Designing a minibinder against a plant C2 domain protein

The target is a putative C2 domain-containing protein from Rosoideae, possibly just one domain of it. Its sequence: MAPRGVLDVSVIGGRNLKNPDKVGKVMVIVNYKDQEHRTQPVVCHGTDPEWNEQLLFTIADSVEDVRLRVHDGDYVTDEEVGHSSIPLNTLLESGYEAQIEAHPYDVSRGGDTYGEIIVALHFHPEPGHDKDQD

The starting binder, a helical miniprotein of 70 residues: DVQEEKRRLEDEFREKIKDLPDERKRRAEEQLENFAEEAEEYLNSGISGKSAMRWFRLLLRLLLRAVLNQ

Predicted structure:
Amino acid sequence: MAPRGVLDVSVIGGRNLKNPDKVGKVMVIVNYKDQEHRTQPVVCHGTDPEWNEQLLFTIADSVEDVRLRVHDGDYVTDEEVGHSSIPLNTLLESGYEAQIEAHPYDVSRGGDTYGEIIVALHFHPEPGHDKDQD
Amino acid sequence: DVQEEKRRLEDEFREKIKDLPDERKRRAEEQLENFAEEAEEYLNSGISGKSAMRWFRLLLRLLLRAVLNQ
Repeated sequence: MAPRGVLDVSVIGGRNLKNPDKVGKVMVIVNYKDQEHRTQPVVCHGTDPEWNEQLLFTIADSVEDVRLRVHDGDYVTDEEVGHSSIPLNTLLESGYEAQIEAHPYDVSRGGDTYGEIIVALHFHPEPGHDKDQD
Repeated sequence: DVQEEKRRLEDEFREKIKDLPDERKRRAEEQLENFAEEAEEYLNSGISGKSAMRWFRLLLRLLLRAVLNQ
């Protein structure tokens, strides 16, 4: 069972992203269960776009992975550049506030790697349950 | 009154983001509405008003930080 709280998914940027479909802007779509949030699209100047956005998800019930998709930011195509999946079991294990510092996660498509997305994770538990005496 | 406090918090949030560019403000308000709806469901589930408001305050604090940090 997952602790109740808020997950902060900080989408910092891309690193060595491959752009096989030659899209002009890129964005990151992040899903957790039935919740979806997306970054603003940014111009992909070179291979290292920067978003620096915090996307917030509410957590309850069961623990699942956070899924990221790097996508065409202009909505010209319906194809993803690639995707990544980040497990939350270690982050949520204690039930207390916890974080995973900025870390590169592989962007994959069809079994190949297309660069990385730099992501930081921060879990904020629901307040009011930090006391021992009651 | 819990509903009055909830509305006050929403108004405070809107005041704090009023000077953001229109697209960023629109996105922030959309998520505020989602959190406000979630807090309303929390209130209606029979959980104490105090607990629901602590949850809503956490949501708004984190949302404000996320929006202003962009």

The site spans target strand residues, including V6, H37, Q54, L56, T58 and H124, and loop residues such as R4, E126 and P127. The binder meets it mainly with helices 2 and 3. All structures here are predicted, and the binding outcomes are computed from their interfaces, not measured. Each round mutates the working design, which is replaced only after a predicted gain.

Problem 1. How do Q31F and Y42K, both in helix 2, affect the starting binder?

Solution. They bring a large predicted loss. Binder Q31 rested against target H37 and hydrogen-bonded to the L56 backbone, while binder Y42 touched target R4 and hydrogen-bonded to E126. Losing these bonds may matter, but the mutant cannot be placed reliably, and neither mutation is isolated.

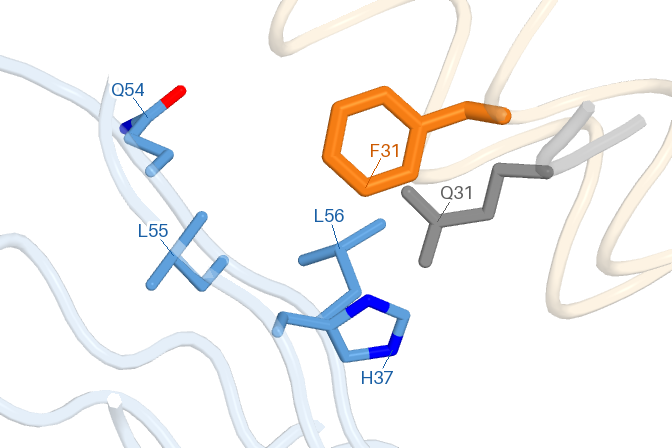
Q31F near target H37, Q54 and L56, with the old side chain gray, the new one orange and target residues blue. Here and below, any dashes link polar atoms that lie close in one sampled model; only those that persist from model to model count as bonds in the text.

Problem 2. What follows from R27E in helix 2 and R65S in helix 3?

Solution. The mutant is less likely to bind, by the model. Binder R27 and R65 formed salt bridges with target E53 and D8, respectively. Both bridges vanish and the binder sits differently, suggesting that positive charge suits these acidic partners.

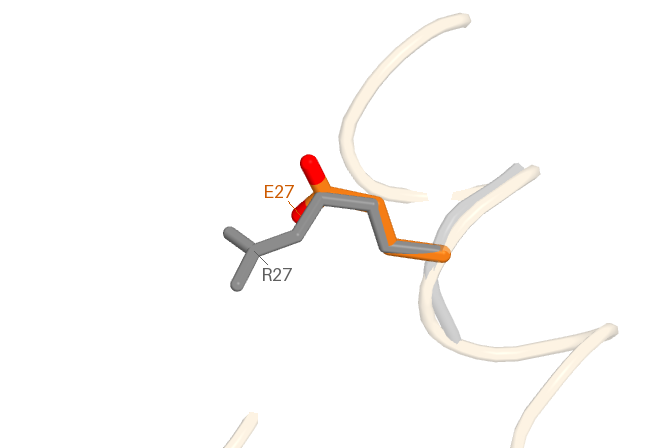
R27E, with the old binder overlaid on the new pose and no target residue close enough to draw.

Problem 3. What does R65K do alone?

Solution. Predicted binding is essentially unchanged. Lysine gives up the salt bridge to target D8 and only grazes Q54, so that bridge appears dispensable.

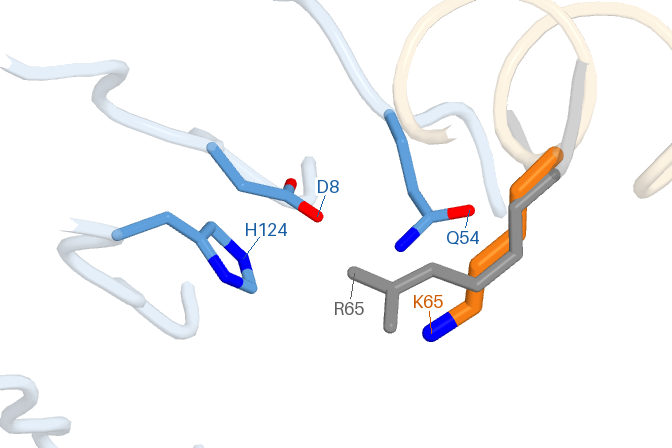
R65K beside target D8, Q54 and H124.

Problem 4. How does L62Y in helix 3 fare?

Solution. It is predicted to destabilize the complex greatly. Binder L62 nestled against target V6 and H124, and with tyrosine no dependable arrangement emerges. The larger, polar-tipped ring probably does not fit there.

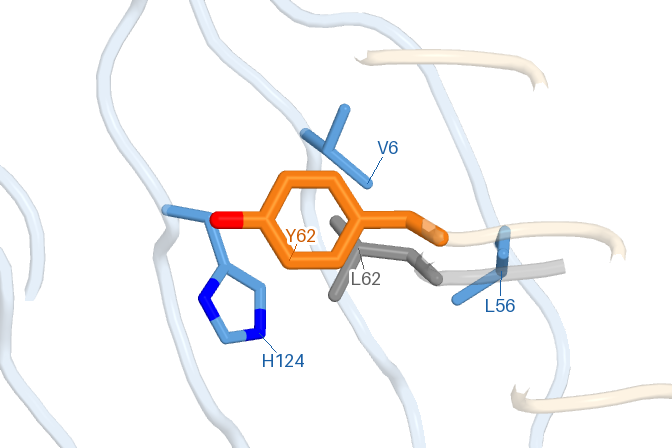
L62Y among target V6, L56 and H124.

Problem 5. What comes of R27Q with S45G, both in helix 2?

Solution. The predicted loss is large. Glutamine drops the arginine's salt bridge to target E53, hydrogen bond to the R38 backbone and contact with Q40. Binder position 45 has no lasting target contact either way, but glycine could loosen the helix, so either mutation may be responsible.

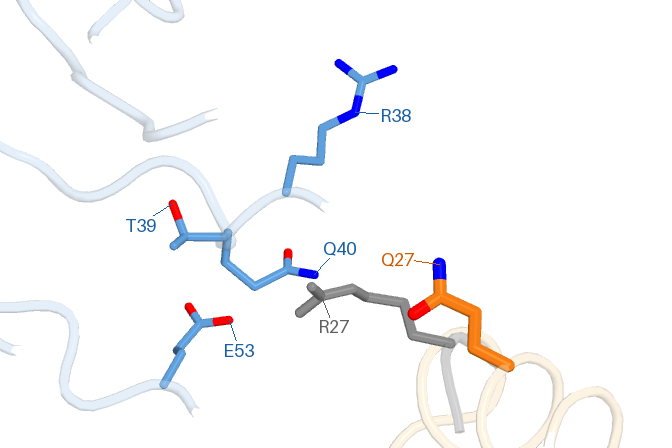
R27Q near target R38, Q40 and E53.

Problem 6. What happens with E23G in helix 2, L58H in helix 3 and Q70F at the tail?

Solution. By the model, this variant is far less likely to bind. Binder G23 gains a backbone hydrogen bond to target Q40, and binder H58 still meets target P127. However, binder F70 leaves target E53, and binder R27 loses target R38 and Q40. No single mutation can be blamed.

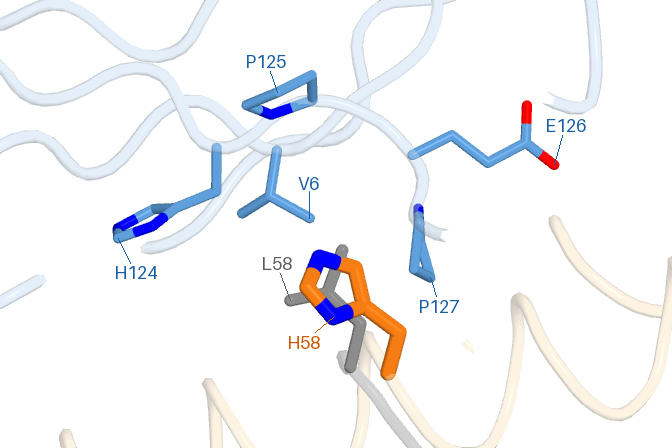
L58H beside target V6 and H124 through P127.

Problem 7. What is the effect of I47V in a loop and L64F in helix 3?

Solution. The pair gives a large predicted gain and enters the working design. Neither position steadily touches the target, before or after. Elsewhere, binder F35 gains target T58, binder W55 gains target R4, and binder A66 moves from target Q54 to L56. Altered packing within the binder may be the cause.

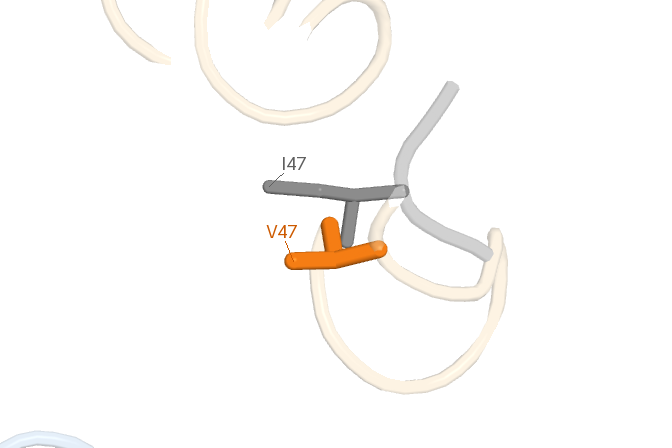
I47V, with no target residue close enough to draw.

Problem 8. What does S45G do alone?

Solution. It is predicted to destabilize the complex severely. Neither residue holds a target contact, yet binder W55 loses target R4 and binder A66 returns to target Q54. Glycine's flexibility plausibly weakens helix 2, which could also account for round 5.

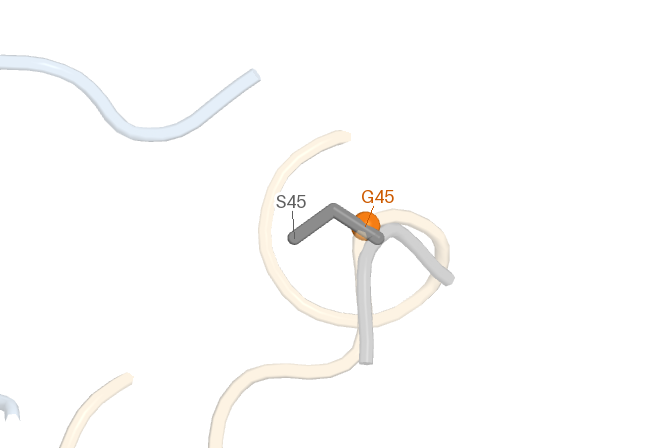
S45G, with no target residue within drawing range.

Problem 9. How does L68M in helix 3 fare?

Solution. The prediction stays about level. Both side chains are hydrophobic and neither engages the target, which probably explains the tolerance.

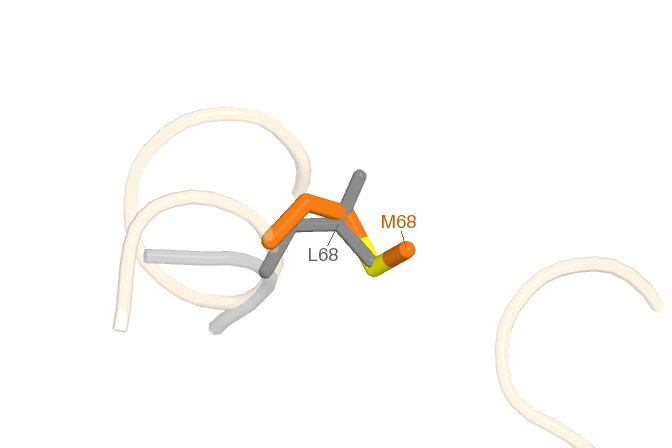
L68M, with no target residue near enough to show.

Problem 10. What follows from R65Q?

Solution. The result is a predicted loss. Binder R65 by now only brushes target Q54 and H124. Glutamine hydrogen-bonds to target H37 and the L56 backbone, but in a different pose, so new bonds need not mean improvement. Since lysine was tolerated, positive charge here may help orient the binder.

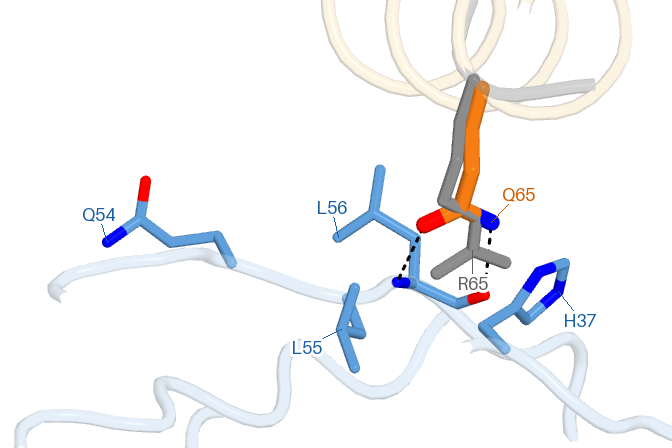
R65Q near target H37, Q54 and L56, with the old binder overlaid on the new pose.

Problem 11. What do F35L in helix 2 and R54P in helix 3 do together?

Solution. They make binding much less likely, by the model. Binder L35 keeps target L56 but loses T58, as binder E38 also lets go of T58. Binder P54 still touches target P127, though proline tends to break helices. Either the smaller side chain or a distorted backbone could be responsible.

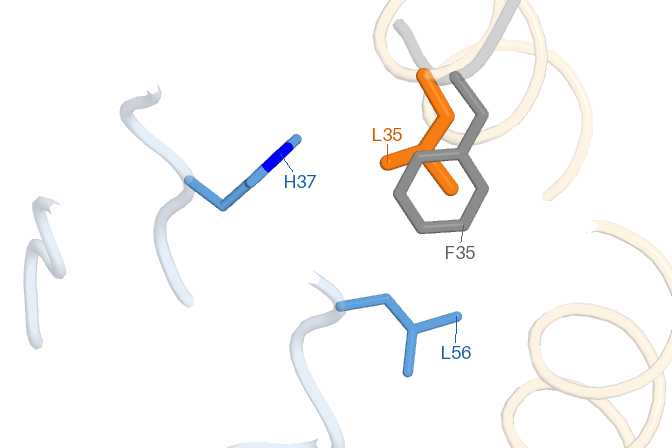
F35L near target H37 and L56, with the old binder overlaid on the new pose.

Problem 12. What happens with E38I in helix 2?

Solution. It is predicted to stabilize the complex and is carried forward. Isoleucine lies against target T58 without glutamate's hydrogen bond. The pose shifts: binder F35 reaches target V6, binder E41 pairs with target R4, and binder Y42 bonds to the target P127 backbone, while binder R27 loses its salt bridge. A branched, nonpolar side chain may seat the helix better.

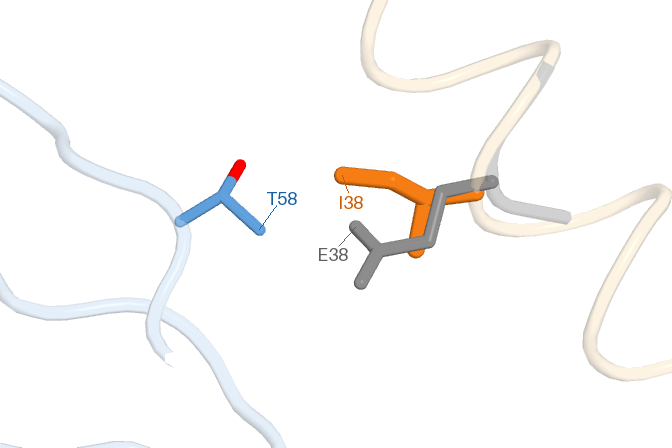
E38I beside target T58, with the old binder overlaid on the new pose.

Problem 13. What comes of S45G with W55Y in helix 3?

Solution. A large predicted loss follows. Like the tryptophan, binder Y55 covers target H124 through P127, and it adds hydrogen bonds to the V6 and H124 backbones. Glycine removes the bond that binder S45 now makes to target H129. Round 8 makes S45G the likelier cause.

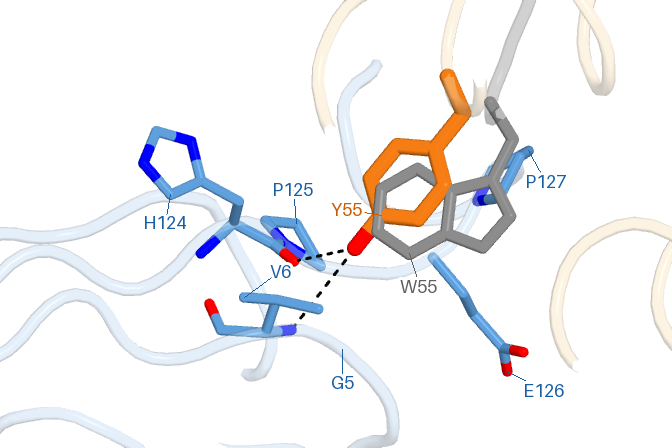
W55Y among target G5, V6 and H124 through P127.

Problem 14. How does S45G alone affect the current working design?

Solution. The mutant is far less likely to bind, by the model, so glycine suffices to explain round 13. The bond to target H129 disappears, and binder N69 stops packing against target Q54. Because round 8 involved no H129 bond, a loosened helix fits both results better.

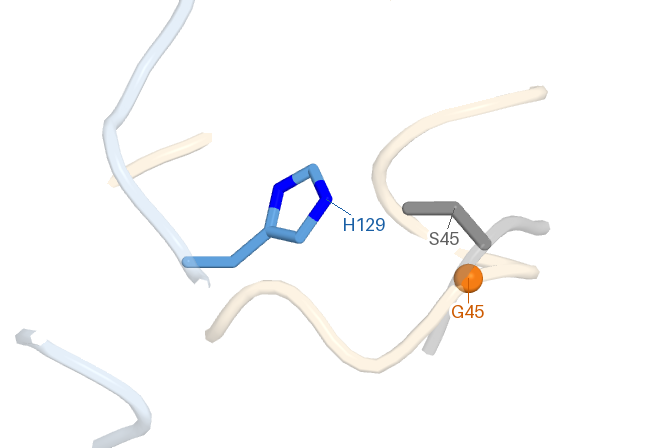
S45G beside target H129.

Problem 15. What is the effect of I38L in helix 2 with R54M and L63F in helix 3?

Solution. Together they are predicted to destabilize the complex sharply. Binder L38 only skims target T58 and nearby residues, where isoleucine sat snugly. Binder F63 retains target L56, and binder position 54 stays clear of the target. Poorer fit at 38 or crowding at 63 is plausible, but neither is isolated.

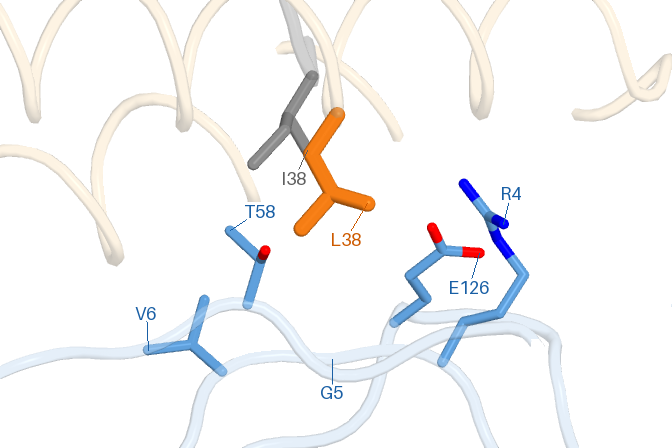
I38L near target R4, V6, T58 and E126.

Problem 16. How do D19N in a loop and L62I in helix 3 fare?

Solution. They produce a large predicted loss. Binder position 19 remains off the interface, while binder I62 keeps target H124 and adds L56. Binder N69 loses its packing with target Q54, but the contacts do not clearly explain so large a drop.

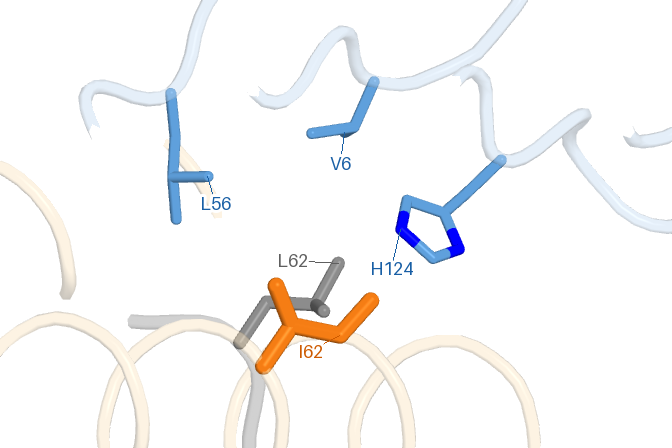
L62I among target V6, L56 and H124.

Problem 17. What follows from E40Q and Y42L in helix 2, together with W55Y?

Solution. This is a predicted gain, and all three join the working design. Binder position 40 has no stable target contact. Binder L42 stays against target E126 and P127 without tyrosine's hydrogen bond, and binder Y55 again bonds to the target V6 and H124 backbones. Binder V47 and S51 close onto target P127, although binder I38 leaves target T58. The new hydroxyl may anchor the interface, but the credit belongs to the set.

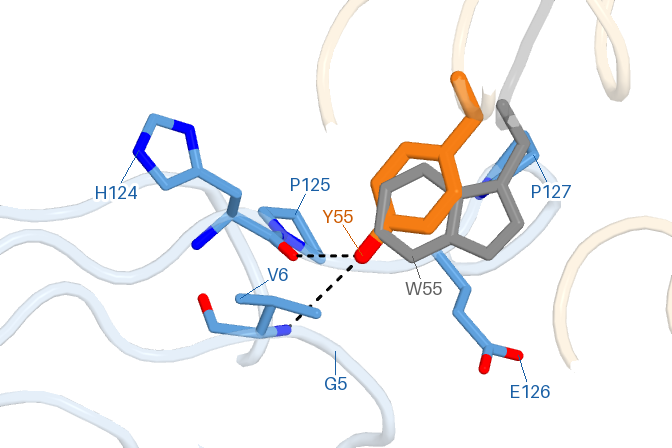
W55Y beside target G5, V6 and H124 through P127.

Problem 18. What does E41K in helix 2 do?

Solution. Predicted binding holds about steady, so the mutation is not kept. Binder E41 had only a glancing contact left with target R4, and lysine makes no lasting one, suggesting that this charge matters little.

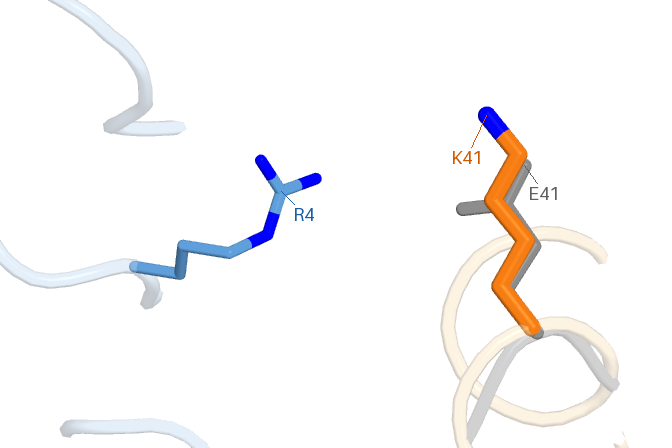
E41K near target R4.

The best design comes from round 17 and is far more likely to bind than the start, by the model. It carries E38I, E40Q, Y42L, I47V, W55Y and L64F, and its interface is predicted with confidence. Its sequence: DVQEEKRRLEDEFREKIKDLPDERKRRAEEQLENFAEIAQELLNSGVSGKSAMRYFRLLLRLLFRAVLNQ

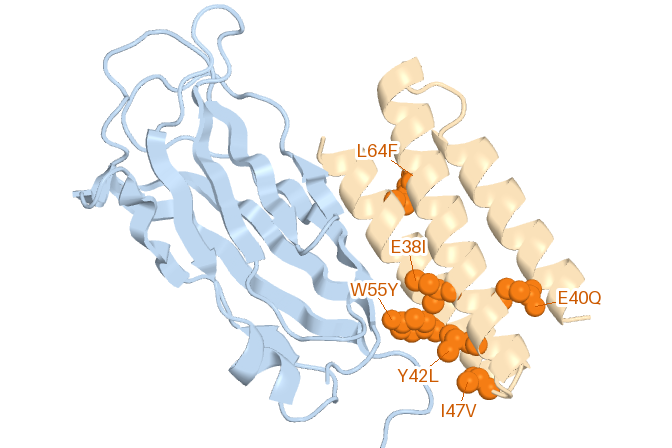
The final complex, with the target pale blue, the binder pale orange and side chains that differ from the start as orange spheres.

The predictions favor a hydrophobic center, with binder F35, L58, L59, L62 and L63 covering target V6, L56 and H124. Beside it, binder Y55 supplies a ring and a hydroxyl that reaches the target backbone, while the modestly sized binder L42, V47 and S51 surround target P127. Amide side chains secure the edges: binder Q31, N34 and N69 hydrogen-bond to the target L56 backbone, T58 and Q54, respectively.

Within the binder, the predictions also favor isoleucine over glutamate at 38, V47 together with F64, and a positive side chain at 65. They most clearly disfavor glycine at 45 and tyrosine at 62. Proline at 54 and isoleucine at 62 are also suspect, though each was tried only alongside another mutation.